Side-chain requirements of a minibinder against tryptophan synthase

A binder to this site on tryptophan synthase from Clostridiaceae must cover hydrophobic side chains while satisfying the acids, amides and loop backbone around them. Burying a polar group without a partner can cost more than the neighboring packing repays. All structures and outcomes described here were computed, and none was measured.

Target sequence (possibly one domain of the enzyme): MYSKKNLLTLYLTVGYPDKDTFFKSLDIMVKEGMDILELGIPVENPSLDGNTVSNTHKVSLEKGFNEKVLDIYLKKIKSLYPDLPILIMSYKDGIEKYNLLNKTNLYDAILAPDESLQLDNVKTVQIFNEKMNKEQIKDKLSITNCFAYVMSGVGTTGTKGDLPQGYIQTMKNIREISDIPIQIGFGIYSDNQIKEVLSKGANGVIIGSEIIRKIDEGLDSLRKYMKNISKARE

Starting binder, 76 residues: SPSKLTPEEEAENRKILAEAKAKLAADPDGKKLSEDELIRMYFMAAGLGINANPENKALAEEVMRLSLEVLEKKRQ

Here is the predicted structure of the unmutated complex.
């Protein structure tokens, strides 16, 4: 998850849009250069996700997602791609409902958007933003042992289409006290954004809703998008 | 643990949290703030609450709650 530069961490929701398309999408993403799978666990109220991602939870639940379906997906992903790091993204109620803390042999790290997890038996990713000062960053780093998820920013500043610039100061503050890998998320979708973020010293980018949009457009659109972003992080 | 905030940091964070609360109070139905702004405001407040004094911790939790309430109203 780890020491590589210019990492692509890309999102899928378990069971979305269906089993066949999910695994075809995953295969394209792996073969075109995805480094880390961020795997979303469906819940009834994914309140901190935007409409594109939250709809995928709804669709997966409507199609009968449950703990047995989750176990089937996790085992199949590990069987097909034994070297692919899996970052579970799950809300607290999903962690409890689907018994995720007893499945740690089937994934490599976990992130909860609605809780700062402190766990002994699995690595955690934590979210950082530019309003946190150095002492608050130090405290959150003490429970972060996979990578730091740095938000691009919390404000609406910046030019139309450009990323907020708050992540730059956040990265500087982390680097004063840690060498932990840093990946930038929230609003990343384009080649230029990927190039900009990596040129500022991030170890990778996290892309969620745009991956889902490309899957919804079709597998050819996903493949084209994957080739473009893989070239952009070179 | 030497991770406590200075009084100056607490005062600055209180100003930021108070401004966020005012924006949420002025937009109870979510007609002015976007979903993206509301989600980002939630995470901003969560970060500012880390090891805050009791007043600022409570204010951060209130901003987090209000962000979710306004977001819920917007989605209706």
């Amino acid at each position: 998850m780890y020491s590589k530069k210019n990492l692509l961490t890309l999102y899928l929701t378990v069971g979305y849009p269906d089993k066949d398309t999910f695994f075809k999408s995953l295969d394209i993403m792996v073969k075109e250069g995805m480094d880390i799978l961020e795997l979303g666990i469906p819940v009834e109220n994914p309140s901190l996700d935007g409409n594109t991602v939250s709809n995928t939870h709804k669709v997966s639940l409507e199609k009968g997602f449950n703990e047995k379906v989750l176990d089937i997906y996790l085992k199949k992903i590990k069987s097909l791609y034994p070297d692919l790091p899996i970052l579970i993204m799950s809300y607290k109620d999903g962690i409890e409902k689907y018994n995720l803390l007893n499945k740690t042999n089937l994934y490599d790290a976990i992130l909860a958007p609605d809780e700062s997890l402190q766990l002994d038996n699995v690595k955690t990713v934590q979210i950082f933003n530019e309003k946190m000062n150095k002492e608050q960053i130090k405290d959150k780093l003490s429970i972060t042992n996979c990578f730091a998820y740095v938000m691009s920013g919390v404000g609406t500043t910046g030019t139309k289409g450009d990323l907020p610039q708050g992540y730059i100061q956040t990265m500087k503050n982390i680097r004063e006290i840690s060498d932990i890998p840093i990946q930038i998320g929230f609003g990343i979708y384009s080649d230029n954004q990927i190039k900009e973020v990596l040129s500022k010293g991030a170890n990778g980018v996290i892309i969620g809703s745009e991956i889902i949009r490309k899957i919804d457009e079709g597998l050819d659109s996903l493949r084209k998008y994957m080739k473009n972003i893989s070239k952009a992080r070179e | 643990s030497p991770s406590k905030l200075t009084p100056e940091e607490e005062a600055e964070n209180r100003k930021i949290l108070a401004e966020a609360k005012a924006k949420l109070a002025a937009d109870p139905d979510g007609k002015k703030l976007s979903e993206d702004e509301l989600i980002r405001m939630y995470f901003m407040a969560a970060g500012l609450g880390i090891n805050a004094n009791p007043e600022n911790k409570a204010l951060a939790e209130e901003v987090m709650r209000l962000s979710l309430e306004v977001l819920e109203k917007k989605r209706q």

Each variant was made from, and compared with, the current lead, initially the starting binder. Mutations always refer to the binder.

The first variant combined Ala46→Gln and Gly49→Ser in helix 2 with Val70→Thr in helix 3, replacing residues that had no steady target contact. Predicted affinity rose, and all three mutations entered the current lead. Gln46 hydrogen-bonded to target Lys140 and the Pro113 backbone, while Ser49 and Thr70 formed no lasting contacts. The longer amide is a plausible contributor, but it was not tested alone.

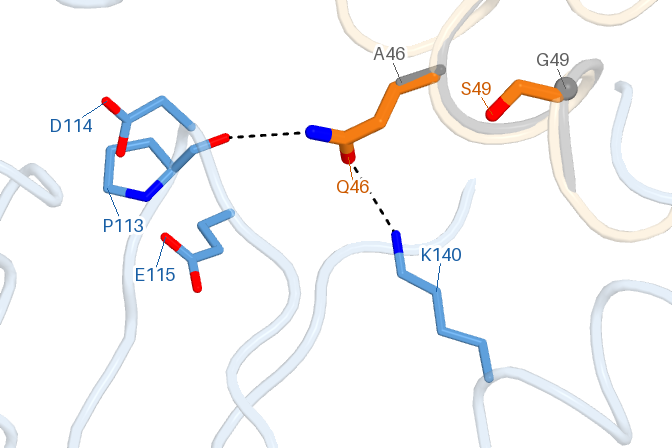
Ala46→Gln and Gly49→Ser with target Pro113, Glu115 and Lys140; old side chains are gray, new ones orange and target residues blue. In every panel, a dashed line is a polar contact in that particular model; a bond that most other predictions lack is treated as absent in the text.

Tyr42→Arg replaced a helix 2 ring that rested on target Leu48. Predicted affinity fell sharply. Arginine still reached that leucine, but binder Ile39 lost target Asp49 and binder Arg40 lost target Val154. A flexible, charged chain may cover this hydrophobic spot less well than a ring.

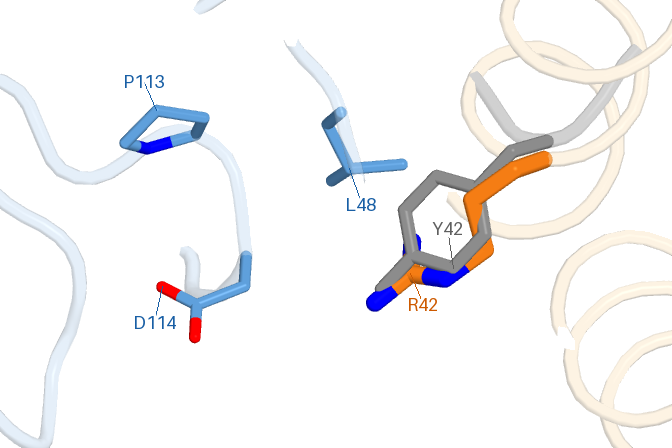
Tyr42→Arg with target Leu48, Pro113 and Asp114.

Leu5→Phe, Leu68→Ala and Arg75→Ala were introduced together. Leu5, in the N-terminal loop, had touched target Gln136; in helix 3, Leu68 had touched target Leu48 and Arg75 had hydrogen-bonded to the backbone of target Ser47 and Asp49. The variant underperformed badly in silico. No binding mode could be modelled with confidence, so the loss could not be traced to one mutation.

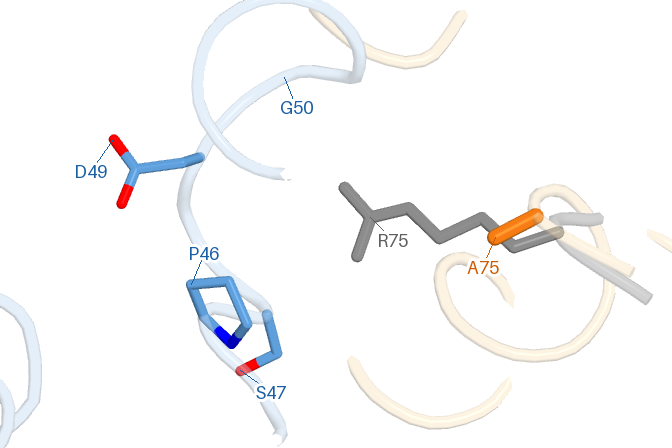
Arg75→Ala with target Ser47 and Asp49, the variant overlaid on the earlier design's pose.

Leu68→Met changed only the helix 3 contact with target Leu48. It was predicted to be harmful. Methionine merely grazed target Ser47 and Leu48, and although binder Glu72 gained a hydrogen bond to Ser47, binder Phe43 lost target Phe186. The unbranched chain probably fitted less snugly.

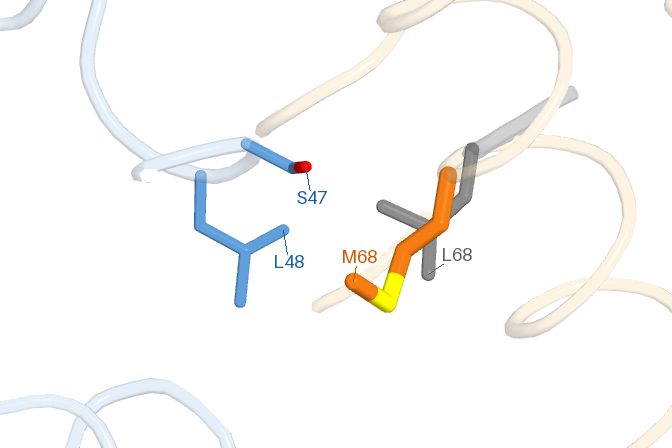
Leu68→Met with target Ser47 and Leu48.

Leu68→Phe put a ring in place of the same leucine, facing target Leu48. Predicted affinity fell. The ring packed against target Ser47 and Leu48, but binder Arg40 lost its contact with target Met151 and a hydrogen bond to Ser152. Together with methionine, this suggested that shape mattered here more than hydrophobicity alone.

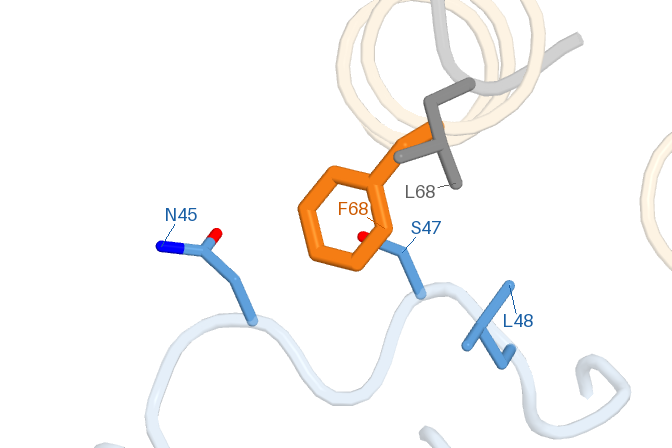
Leu68→Phe with target Asn45, Ser47 and Leu48.

Another variant carried Ile39→Arg, Tyr42→Arg and Arg75→Asn. Ile39, in helix 2, had lain against target Leu48 and Asp49, Tyr42 against that leucine, and Arg75 had bonded to the adjoining backbone. The combination was predicted to destabilize the complex severely. Arg39 formed a salt bridge with target Asp49, Arg42 bonded to the loop backbone, and Asn75 to target Asn51. However, the binder shifted and lost hydrogen bonds to target Asn129, Lys140 and Ser152, which apparently outweighed the gains. Tyr42→Arg had already been very costly alone.

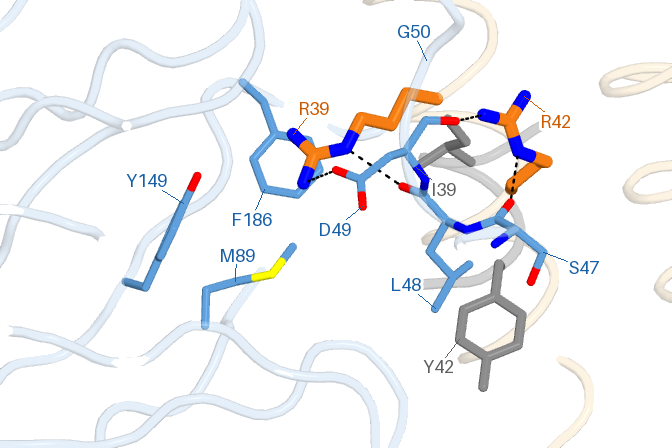
Ile39→Arg and Tyr42→Arg with target Ser47, Leu48, Asp49 and Phe186.

Leu5→Ile substituted an isomer for the leucine resting on target Gln136. Predicted affinity dropped steeply. Isoleucine only brushed target Gln136 and Asp139, and binder Lys4 lost target Glu135. Branching next to the backbone may have limited its reach or altered the loop.

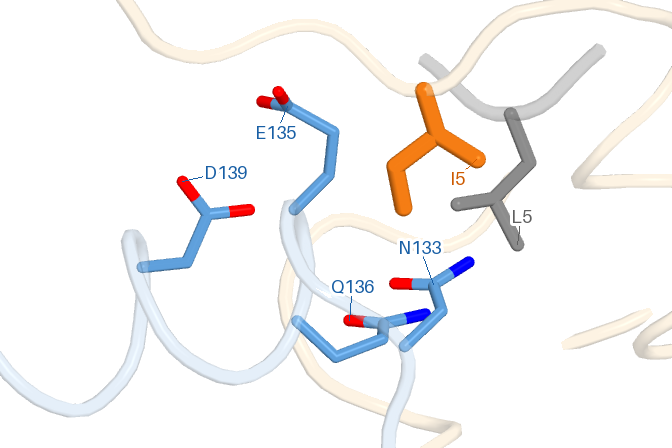
Leu5→Ile with target Glu135, Gln136 and Asp139.

Phe43→Tyr added a hydroxyl to a helix 2 ring surrounded by target Leu48, Pro113, Ile127, Met151 and Phe186; the residue's backbone also bonded to target Asn129. The mutation was predicted to be very harmful. The binder moved, and tyrosine retained only Met151. The largely nonpolar pocket probably offered the hydroxyl neither room nor a partner.

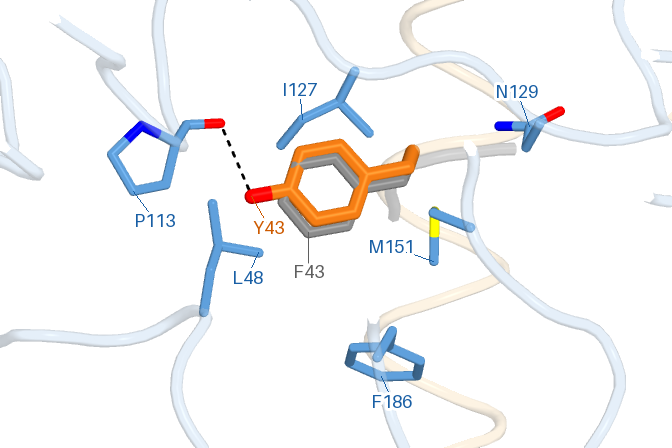
Phe43→Tyr with target Leu48, Pro113, Ile127, Met151 and Phe186.

Phe43→Tyr, at that same pocket, was then combined with Lys23→Arg and Ile50→Ala. Lys23, in helix 1, had no steady contact, whereas Ile50, in the loop after helix 2, packed against target Gln136, Asp139 and Lys140 and bonded to Gln136 through its backbone. This variant fell far short of the current lead in silico. In a shifted pose, Arg23 bonded to target Ser47, Ala50 lost contact, and Tyr43 lay against target Met151, Gly153, Val154 and Phe186. Tyrosine alone could explain the decline, leaving the cost of alanine unresolved.

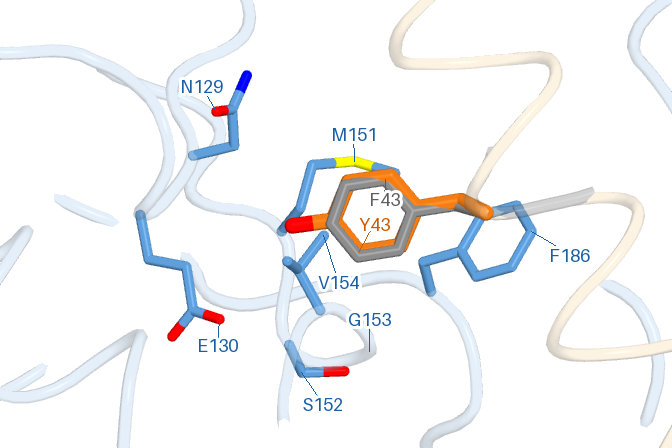
Phe43→Tyr with target Met151, Gly153, Val154 and Phe186, the old binder overlaid on the new pose.

Leu48→Ile altered a helix 2 residue that touched target Lys131 and made a backbone hydrogen bond to target Gln136. Modelling predicted a less stable complex. The pose changed, and isoleucine packed against Gln136 but kept neither original interaction. A β-branched side chain may suit this helical position less well.

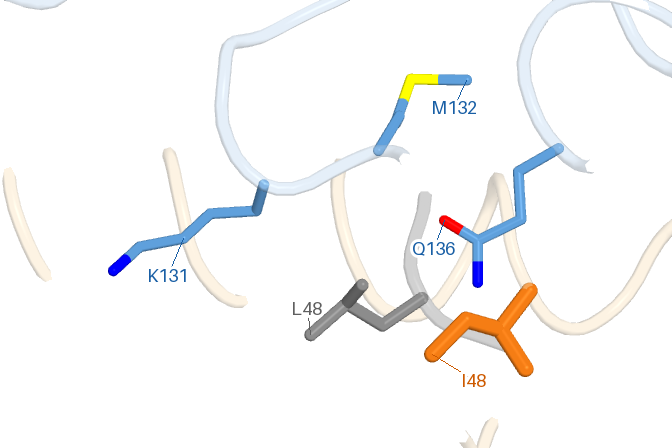
Leu48→Ile with target Lys131, Met132 and Gln136.

Tyr42→Phe removed the hydroxyl from the ring on target Leu48. The variant underperformed in silico. The ring contact survived, but binder Lys4, Leu5 and Glu35 lost contacts elsewhere. The hydroxyl had no identified target partner, so the contacts did not explain its apparent value.

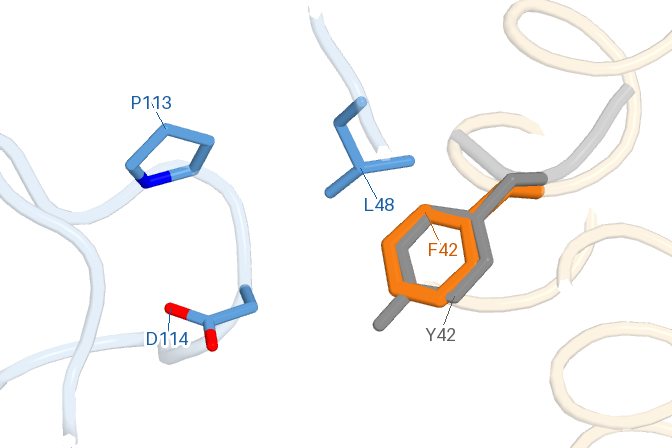
Tyr42→Phe with target Leu48, Pro113 and Asp114.

Gln46→Arg, Ile50→Gly and Arg75→Asn together changed the residues contacting, respectively, target Pro113 and Lys140, the Gln136 helix, and the Ser47 loop. A large fall in predicted affinity followed. Arg46 kept the Pro113 backbone bond and touched target Glu115, but placed a positive charge near Lys140. The binder shifted, and neither Gly50 nor Asn75 held a contact. Repulsion and lost interactions may both have contributed.

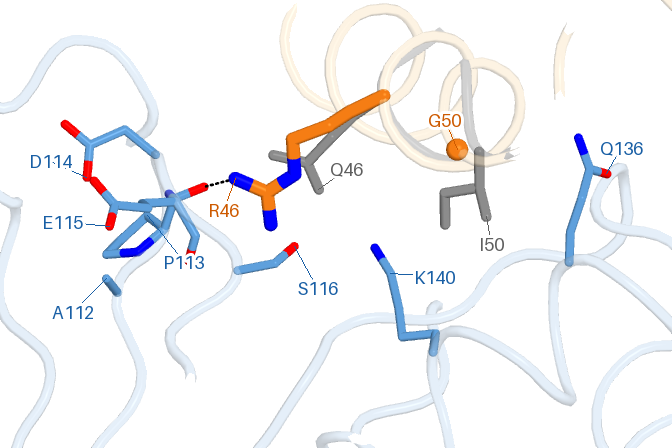
Gln46→Arg and Ile50→Gly with target Pro113, Glu115, Gln136 and Lys140.

Leu5→Met returned to the loop contact with target Gln136. It was predicted to be harmless, with no clear gain, and leucine was kept. Methionine preserved the packing, although binder Lys4 lost target Glu135. Unlike isoleucine, both leucine and methionine lack a β-branch, which may explain their equivalence.

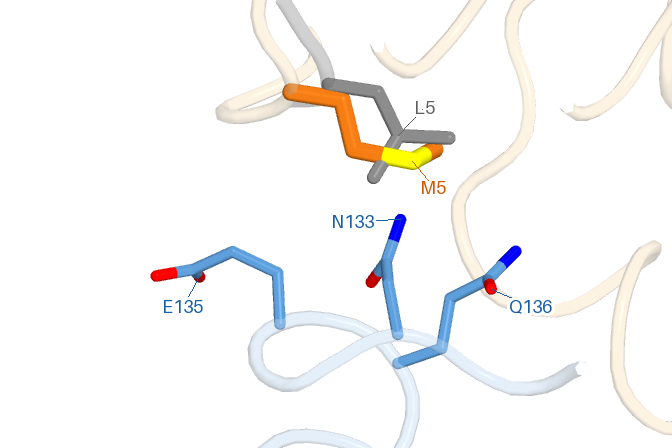
Leu5→Met with target Asn133, Glu135 and Gln136.

Asn51→Gln lengthened a loop residue that, in the current lead, only skimmed target Glu135 and Asp139. The variant outperformed in silico and became the current lead. Gln51 packed against and hydrogen-bonded to Asp139, probably because the extra methylene brought its amide within better reach. Binder Asn13 and Arg40 also gained hydrogen bonds, to target Asn133 and the Ser152 backbone respectively, while binder Phe43 lost target Phe186.

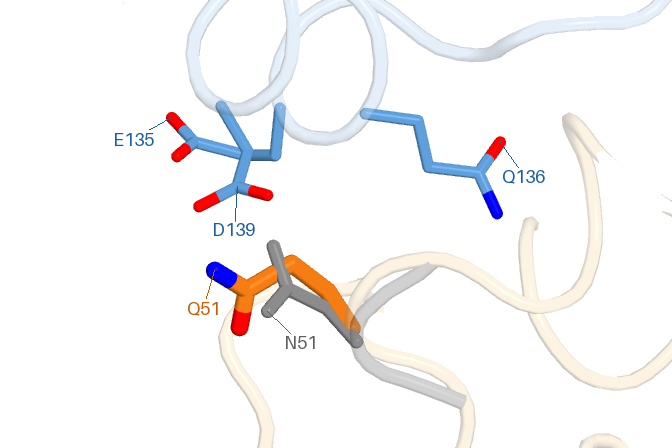
Asn51→Gln with target Glu135, Gln136 and Asp139.

Asn13→His, Arg40→Lys and Leu48→Tyr were applied together. Asn13, in helix 1, had bonded to target Asn133. Arg40, in helix 2, had packed against target Met151 and Phe186 and bonded to Ser152 and the Phe186 backbone, while binder Leu48 had contacted target Lys131 and Gln136. The set was predicted to be strongly destabilizing. His13 scarcely reached Asn133, Tyr48 bonded to Gln136, and Lys40 formed a salt bridge with target Glu130 but abandoned Ser152 and Phe186. Lysine may be unable to reproduce the guanidinium's hydrogen bonds, though its effect was not isolated.

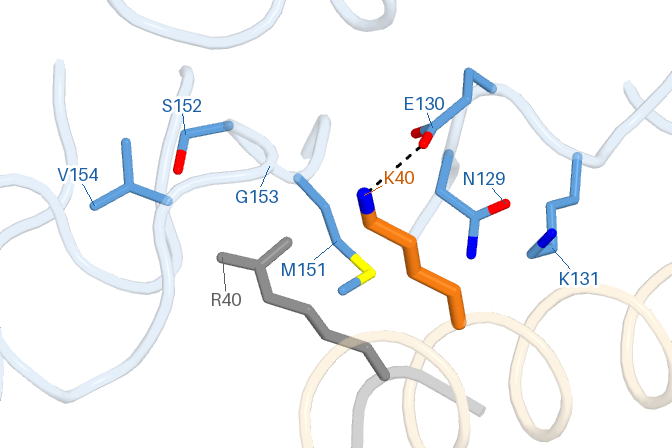
Arg40→Lys with target Glu130, Met151 and Ser152.

The best design overall carried Ala46→Gln, Gly49→Ser, Asn51→Gln and Val70→Thr. Its interface was modelled with confidence, and its predicted affinity was far above that of the starting binder.

Final binder: SPSKLTPEEEAENRKILAEAKAKLAADPDGKKLSEDELIRMYFMAQGLSIQANPENKALAEEVMRLSLETLEKKRQ

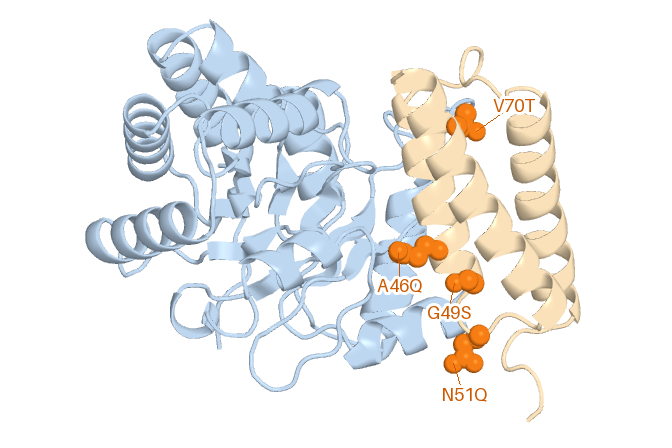
The final complex, with the target pale blue, the binder pale orange and side chains differing from the start as orange spheres.

The predictions favored phenylalanine at binder position 43, in the pocket of target Pro113, Ile127 and Met151, with Tyr42 and Leu68 covering target Leu48. They preferred leucine at binder position 48 and accepted leucine or methionine at 5, both beside target Gln136, and they favored Gln51 for reaching target Asp139. Binder Ile39, Arg40, Gln46, Ile50 and Arg75 supplied further packing and hydrogen bonds, but were changed only in combinations, so their individual value was less certain. The models argued against a hydroxyl at 43, isoleucine at 5 or 48, arginine or phenylalanine at 42, and methionine or phenylalanine at 68. More tentatively, they discouraged positive charge near target Lys140 and new salt bridges gained at the expense of existing hydrogen bonds.